The target is a DUF120 domain-containing protein from Hyellaceae.

Target sequence: MKKLSSYYIQKTGMVFFPGTLNVHLIEHKYYFPQDCIRLEKEEYEGKVSVSMIPCKICGKEAYILRTDSDTGKHGYSPEQILEIATNVKLRDEFELKDGDIIEVEVNAGQIIPV

Starting binder sequence: MSKLKDVSGIGSKAIYESPDGEEIVKVLNEVSRAGNTLLKVEAEDKRIYYLLGIKKDDELDVLRQTDENSNKIYAYIDEN

The two are predicted to dock like this:
């Protein structure tokens, strides 16, 4: 079986660092567009399908990932959480700490004020 | 350098000194984490925007401004 990272490379052109940065949107919810990049569970013989959308964080190109089975985090709906993947460990590259406020730029989907 | 003065909490009116001049804004929300503060503000013409900066006393030293309808949005990093 081919490694999951190879499927992400095929879909995005990027070798993801293993691990995502999870962030909580402060004043918004984010909804993926219908035509986002998809990795279906059947493609990689996996348990869950994943949606992907390009974004920028700290000026760096990245992807927001969301699984079809995402139920959110304690106290927050799935639309209030972004899981961000890129080719470096974002916490180390930009010296990010828990609770830091960061800016995410995304050009597709819907950003809805709460 | 931009600065927001007279920030005394949610509901307060503050004076935003920007390169384009001064305007009065109402503070709609305030979130402070890790030494930074994000304010949601409403201008007199009802525009809503966000100011990220460093708050000291009743002033915010503004580092970034983002309009409400911008493709740039703010989040905080989850505790692990």
């Amino acid at each position: 079986m081919k490694k999951l990272s190879s499927y992400y490379i095929q879909k995005t052109g990027m070798v993801f660092f293993p691990g995502t940065l999870n962030v909580h949107l402060i004043e918004h919810k984010y909804y993926f567009p219908q035509d986002c990049i998809r990795l279906e569970k059947e493609e990689y013989e996996g348990k869950v399908s994943v949606s992907m959308i390009p974004c920028k964080i700290c000026g760096k190109e990245a992807y927001i990932l969301r699984t079809d089975s995402d139920t959110g985090k304690h106290g927050y709906s799935p639309e209030q959480i972004l899981e961000i993947a890129t080719n470096v460990k974002l916490r180390d590259e930009f010296e990010l700490k828990d609770g830091d406020i960061i800016e995410v730029e995304v050009n597709a989907g819907q950003i809805i004020p709460v | 350098m931009s600065k927001l003065k007279d920030v005394s909490g949610i509901g307060s009116k503050a004076i935003y000194e920007s390169p384009d001049g001064e305007e009065i804004v109402k503070v709609l929300n305030e979130v402070s984490r890790a030494g930074n503060t994000l304010l949601k503000v409403e201008a007199e013409d009802k525009r809503i925007y966000y100011l990220l900066g460093i708050k000291k006393d009743d002033e915010l030293d503004v580092l970034r401004q983002t309009d409400e309808n911008s493709n740039k949005i703010y989040a905080y990093i989850d505790e692990n």

Every structure and binding outcome described here comes from a predictive model, and none has been measured.

Q: Does the A34N change, in a binder loop, enhance binding to the target?

A: Yes, predicted binding improves greatly. A34 simply rests against the target's D100, whereas N34 hydrogen-bonds to D100 and to the backbone of the target's D98. An amide can donate hydrogen bonds where a methyl group cannot, which probably suits this acidic loop. Elsewhere, the binder's N71 gains contact with the target's E105, and the binder's Y76 with the target's G99. This variant becomes the template, the best design so far, on which the next trial is built and against which it is judged.

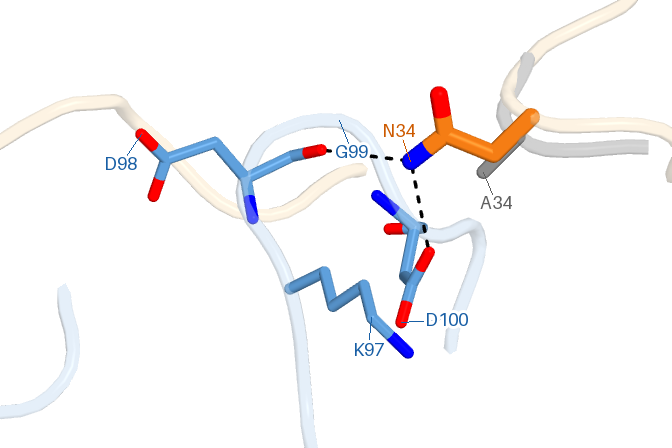
A34N beside target residues K97, D98, G99 and D100, with the old side chain gray, the new one orange and the target's residues blue. In every panel, a dashed line is a polar contact in that particular model; some don't hold up in repeat predictions, and the text doesn't count them.

Q: If the N36Q variant were made, would it lose grip on the target?

A: No, its predicted grip stays about the same. Binder position 36 lies on strand 4 and only grazes the target's I101, with either amide. The extra methylene finds nothing new to touch, and the template keeps N36.

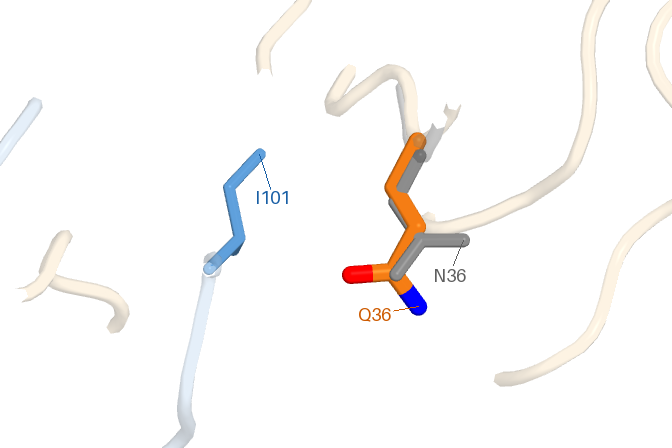
N36Q near the target's I101.

Q: True or false: with R33L, N71Y, I73Y and N80S, the binder no longer binds as well as the template?

A: True, it is predicted to bind far less well. On binder strand 3, L33 still touches the target's G99 but loses the arginine's contact with I101. In the loop before strand 7, Y71 gives up hydrogen bonds to the target's E105 and N107. On strand 7 itself, I73 packs against the target's L25, H28, V104 and I111, while Y73 loses the packing on L25 and V104 and touches V106 instead. The ring may fit this mostly hydrophobic patch poorly. New hydrogen bonds from the terminal S80 to the target's D98 do not compensate. No single change can be blamed, and none is kept.

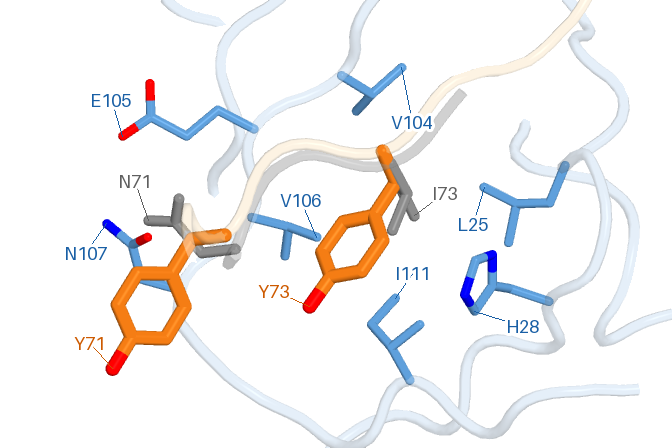
I73Y and N71Y with target residues L25, H28, V104, E105, V106, N107 and I111.

Q: Do V7E, Y16L, N34T and N36S together help or hurt?

A: They hurt predicted binding badly. Binder positions 7, in a loop, and 16, on strand 2, make no steady contact with the target before or after, and S36 skims the target's I101 as N36 does. The clearest difference is at 34, where the shorter, branched threonine loses the hydrogen bonds to the target's D100 and the D98 backbone. That is a likely cause, though the other changes could disturb the binder's own fold. The template stands.

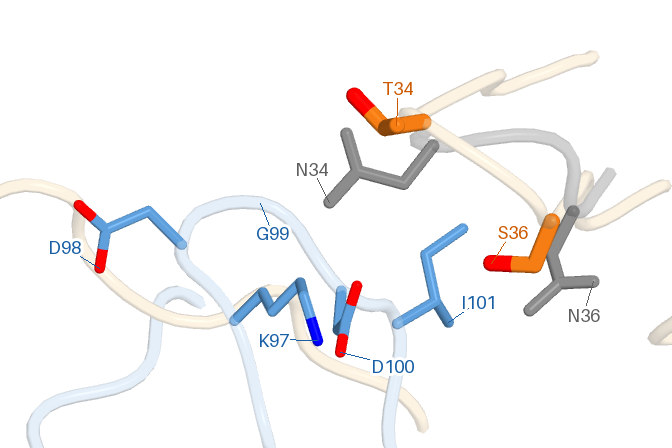
N34T and N36S beside target residues K97, D98, G99, D100 and I101.

Q: What does I73V do to the interaction with the target?

A: Nothing notable; the modelled interaction holds. Like isoleucine, valine packs against the target's L25, H28, V104 and I111 and keeps the backbone hydrogen bond to V104. Both are β-branched hydrophobic residues well suited to a strand, and the extra carbon seems dispensable. The template keeps I73.

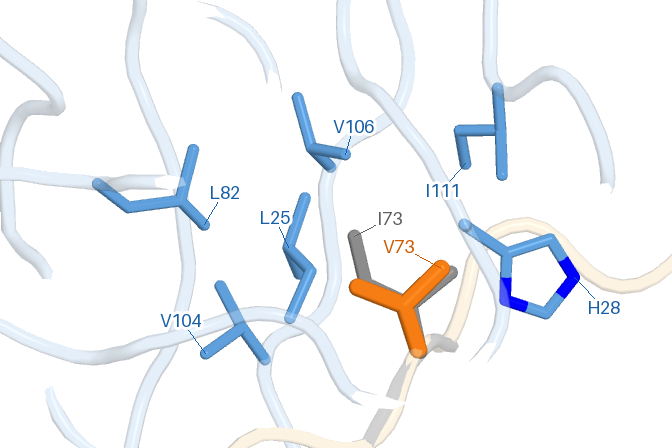
I73V among target residues L25, H28, L82, V104, V106 and I111.

Q: Does the variant with N29L, K72R, I73V and I77V enhance binding?

A: No, predicted binding is essentially unaltered. On binder strand 3, L29 trades a hydrogen bond to the target's E27 for packing against it. On strand 7, R72 adds salt bridges to the target's E103 and E105, and V73 again matches isoleucine. V77 keeps its backbone bonds and its packing on the target's L96 and I102, but leaves L21 and D98 and picks up K97. Gains and losses may cancel, or each may be small. None of these changes is carried forward.

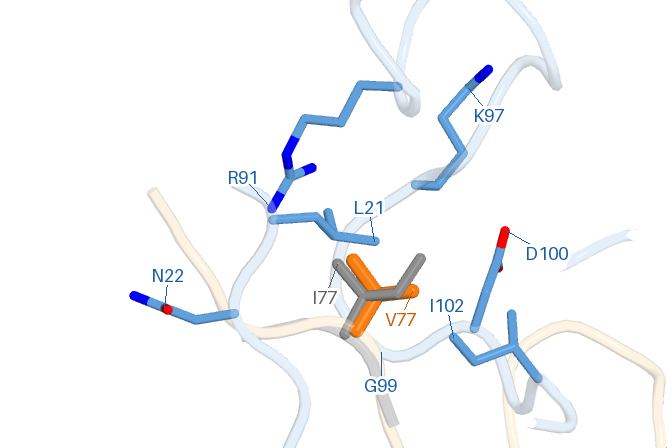
I77V with target residues L21, N22, R91, K97, G99, D100 and I102.

Q: Would a T66Y variant lose grip on the target?

A: Yes, its predicted grip loosens sharply. Binder position 66, on strand 6, only brushes the target's E103 as either residue, so its own contacts do not explain the drop. Elsewhere, the binder's Y50 and N71 stop packing on the target's E27 and E105, respectively. The large ring may be displacing its neighbors. T66 stays.

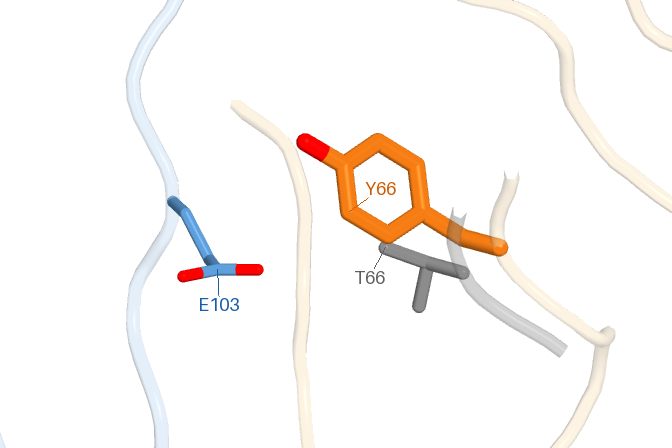
T66Y near the target's E103.

Q: True or false: with N71P, the binder no longer binds as well as the template?

A: False; it is predicted to bind better. Proline gives up the asparagine's hydrogen bonds to the target's E105 and N107, while keeping the packing on E105 and the backbone hydrogen bond with V106. The binder's I73 also loses its packing on the target's V104, so the contacts alone do not account for the gain. Proline restricts the backbone and may hold this loop in a shape ready to pair with the target. The template now carries A34N and N71P.

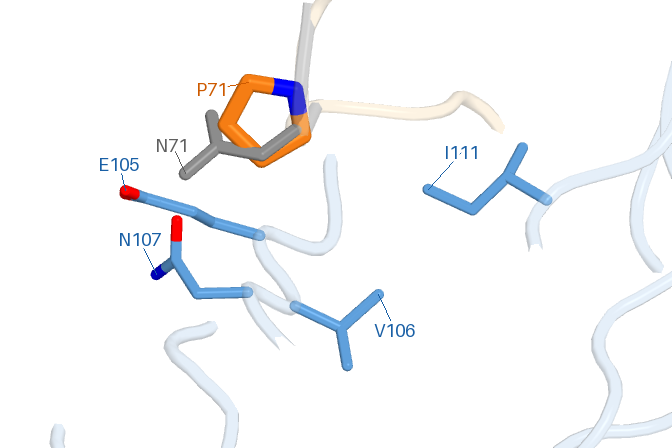
N71P with target residues E105, V106, N107 and I111.

Q: Does Y74F help or hurt?

A: It hurts predicted binding. On binder strand 7, F74 still packs on the target's I101 and E103 and keeps its backbone bond with I26, but without the hydroxyl it cannot hydrogen-bond to E103. The binder's V31 also loses contact with the target's I26, and its Y50 loses packing on E27 and a hydrogen bond to H28. In this setting the hydroxyl may help seat the binder's sheet. The template keeps Y74.

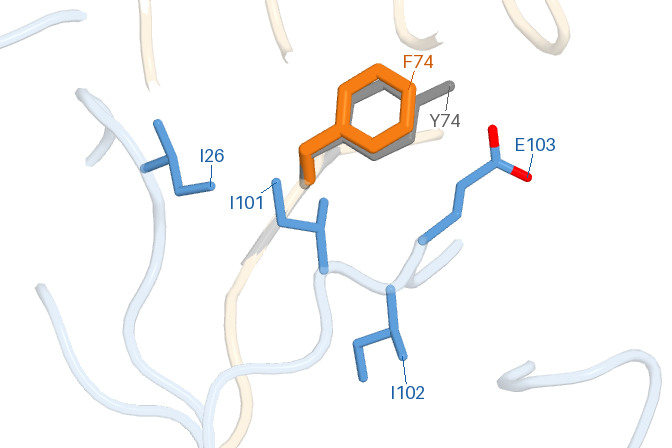
Y74F with target residues I26, I101, I102 and E103.

Q: What does Y50K do to the interaction?

A: It loosens the predicted interaction. From binder strand 5, Y50 lies against the target's E27 and H28 and hydrogen-bonds to H28. Lysine might seem a good partner for E27, but it forms no salt bridge and hardly reaches H28. A broad ring with a polar tip appears to serve better here than a flexible charged chain, and Y50 stays.

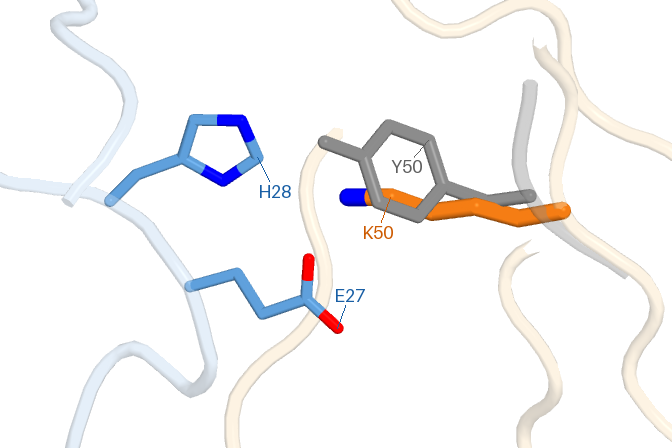
Y50K beside the target's E27 and H28.

Q: Does combining V31L, I73L, Y74H and A75L enhance binding?

A: No, predicted binding falls steeply, and the model cannot place the binder with confidence, so only the old contacts can guide us. In the template, V31 touches the target's I26, while I73, Y74 and A75 run along strand 7, pairing backbones with the target's V104, I26 and I102, respectively. The small A75 side chain sits against the target's V23 and L25, where leucine may lack room. Any of the changes could be responsible, and all are dropped.

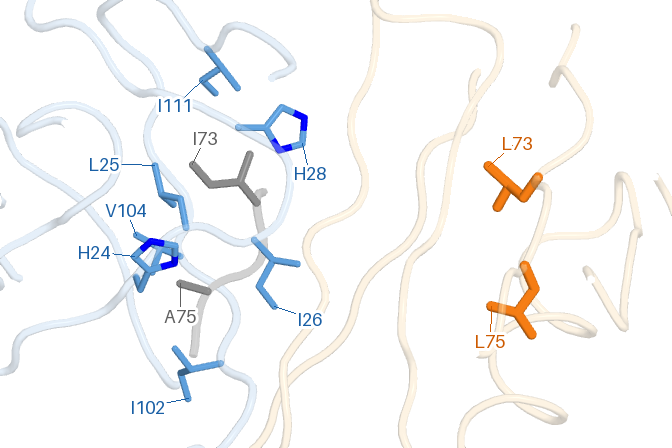
I73L and A75L, overlaid on the template's pose, with target residues H24, L25, I26, H28, I102, V104 and I111.

Q: If R33F, P71Q, I73F and I77L were made together, would the binder lose grip?

A: Yes, its predicted grip is far weaker, and no reliable bound arrangement emerges. In the template, R33 hydrogen-bonds to the backbone of the target's G99, which a phenylalanine side chain cannot do. P71Q removes the proline that helped earlier. I73F and I77L replace the β-branched residues that pack on the target's L25 and I111, and on its L21, L96 and I102, respectively. These effects cannot be separated, and the template stands.

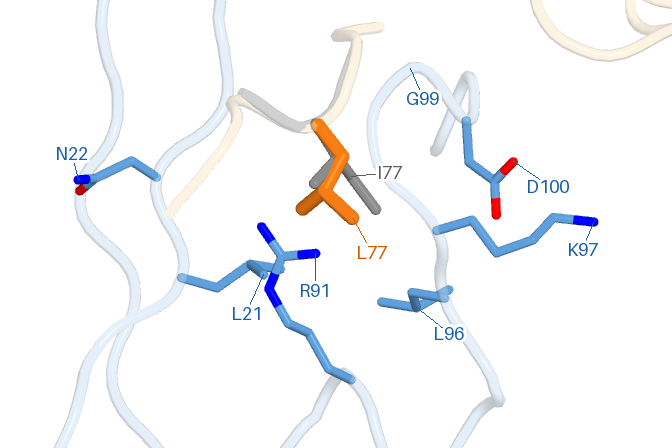
I77L with target residues L21, N22, R91, L96, K97, G99 and D100.

Q: True or false: with D78G, the binder no longer binds as well as the template?

A: False; it is predicted to bind about as well. In the binder loop after strand 7, D78 packs on the target's N22 and H24 and forms a salt bridge with the target's K73. Glycine loses all of this, but its backbone still hydrogen-bonds to the target's N22 and R91. The main chain may be what matters most here, though new contacts from the binder's N34 and I77 could offset a loss. D78 is retained.

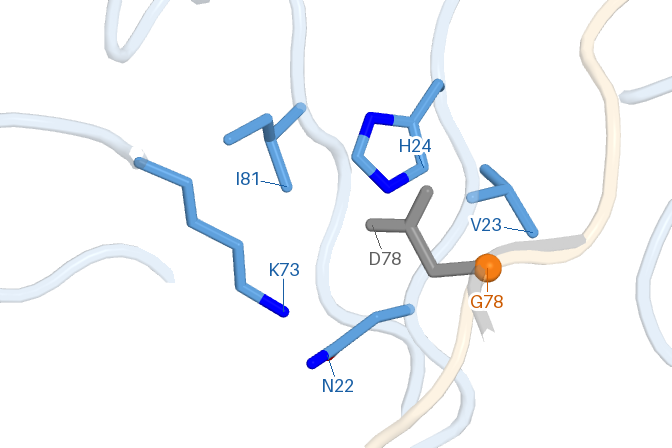
D78G with target residues N22, V23, H24, K73 and I81.

Q: Does N34K help or hurt?

A: It hurts predicted binding severely. Although the target's D98 and D100 are acidic, K34 only grazes D100 and reproduces none of the asparagine's hydrogen bonds. The binder's Y76 and I77 also lose packing on the target's G99 and D100, respectively. Taken with alanine and threonine, this suggests that the site rewards an amide of suitable reach, and that opposite charge is no substitute. N34 stays.

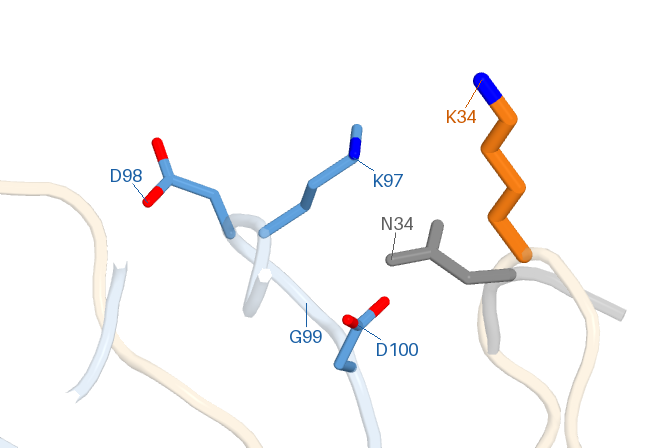
N34K beside target residues K97, D98, G99 and D100.

Q: What does Y74V do to the interaction?

A: It greatly loosens the predicted interaction, leaving no dependable pose to inspect. Valine suits a strand, but it probably cannot cover the target's I101 and E103 as the binder's Y74 does. Losing the ring appears to cost more than losing only the hydroxyl. The change is discarded.

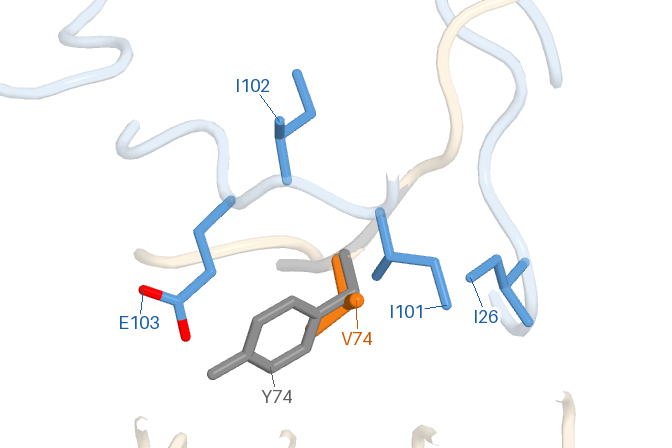
Y74V with target residues I26, I101, I102 and E103.

Q: Does the variant with N36Q, L38V, Y74F and D78E enhance binding?

A: Yes, it enhances predicted binding. On binder strand 4, Q36 remains marginal, while V38 packs on the target's I101 as well as the I26 that leucine touches. F74 loses its hydrogen bond to the target's E103 and shifts its packing from I101 to I26. The longer E78 keeps the salt bridge with the target's K73 and adds a hydrogen bond to H24, though its backbone bond to R91 goes. The binder's K40 also gains a hydrogen bond to the backbone of the target's V114.

Alone, N36Q is neutral and Y74F unfavorable, so the gain probably involves V38, E78 or the way the changes fit together. All four enter the template.

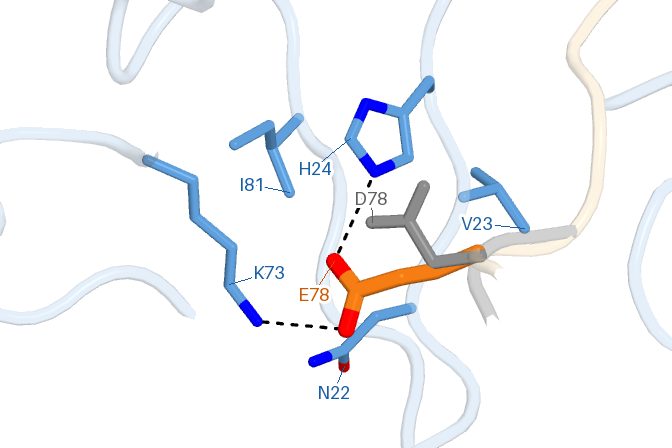
D78E with target residues N22, V23, H24, K73 and I81.

Q: If V38L were made, restoring the original leucine, would the binder lose grip?

A: Yes, its predicted grip loosens a great deal. L38 keeps contact with the target's I26 but loses I101, which F74 touches again. The binder's V31, N34 and K40 lose packing on the target's I26, G99 and E27, respectively. This reversal isolates position 38 and shows that valine matters in this template, perhaps because its compact shape lets neighboring side chains settle around I26 and I101. V38 stays.

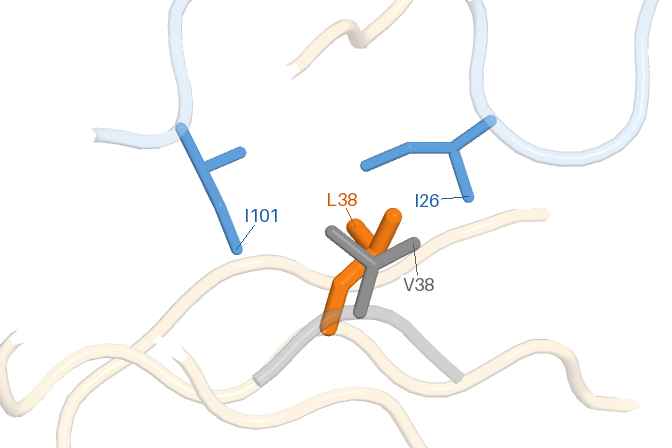
V38L beside the target's I26 and I101.

Q: True or false: with Q36Y, the binder no longer binds as well as the template?

A: False; predicted binding is about the same. Even a large ring at binder position 36 only skims the target's I101. Asparagine, glutamine and tyrosine behave alike here, as might be expected at the rim of an interface. The template keeps Q36.

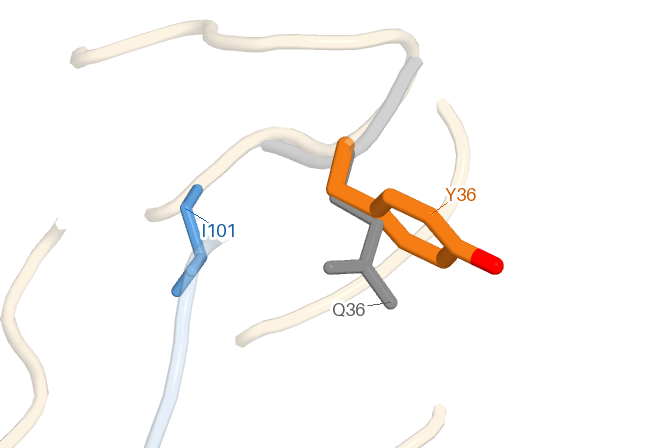
Q36Y near the target's I101.

The best design overall carries A34N, N36Q, L38V, N71P, Y74F and D78E. It is predicted to bind far better than the starting binder, with a confidently modelled interface.

Final binder sequence: MSKLKDVSGIGSKAIYESPDGEEIVKVLNEVSRNGQTVLKVEAEDKRIYYLLGIKKDDELDVLRQTDENSPKIFAYIEEN

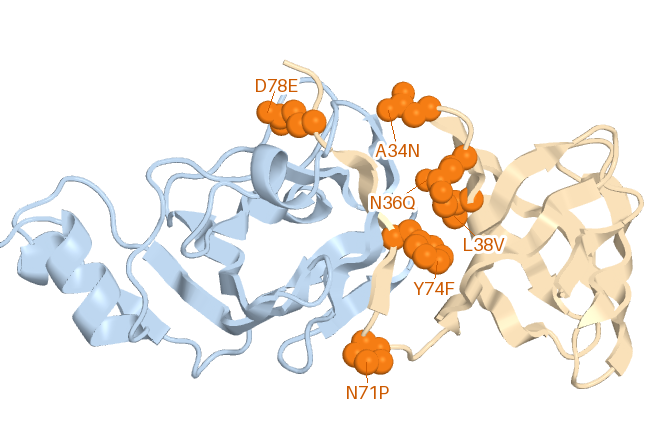
The whole final complex, with the target pale blue, the binder pale orange and the side chains that differ from the start as orange spheres.

The predictions favor a binder whose strand 7 pairs its backbone with the target on both sides, along N22 to I26 and along G99 to V106. On that strand they favor isoleucine or valine at 73 and an aromatic ring at 74. Tyrosine does better there alongside L38, while phenylalanine works in the combination that includes V38. The small A75 and β-branched I77 meet hydrophobic target residues, and Y76 lies over the target's H24 and I26, though none of these is tested alone.

Around the strand, the predictions favor asparagine at binder position 34 for the target's D98 backbone and D100, valine at 38 against I26 and I101, tyrosine at 50 against E27 and H28, and proline in the loop at 71. Positions 36 and 78 look tolerant. They disfavor lysine at 34 or 50 despite the nearby acidic residues, valine at 74, tyrosine at 66, and combinations of changes that put bulkier side chains on the paired strand.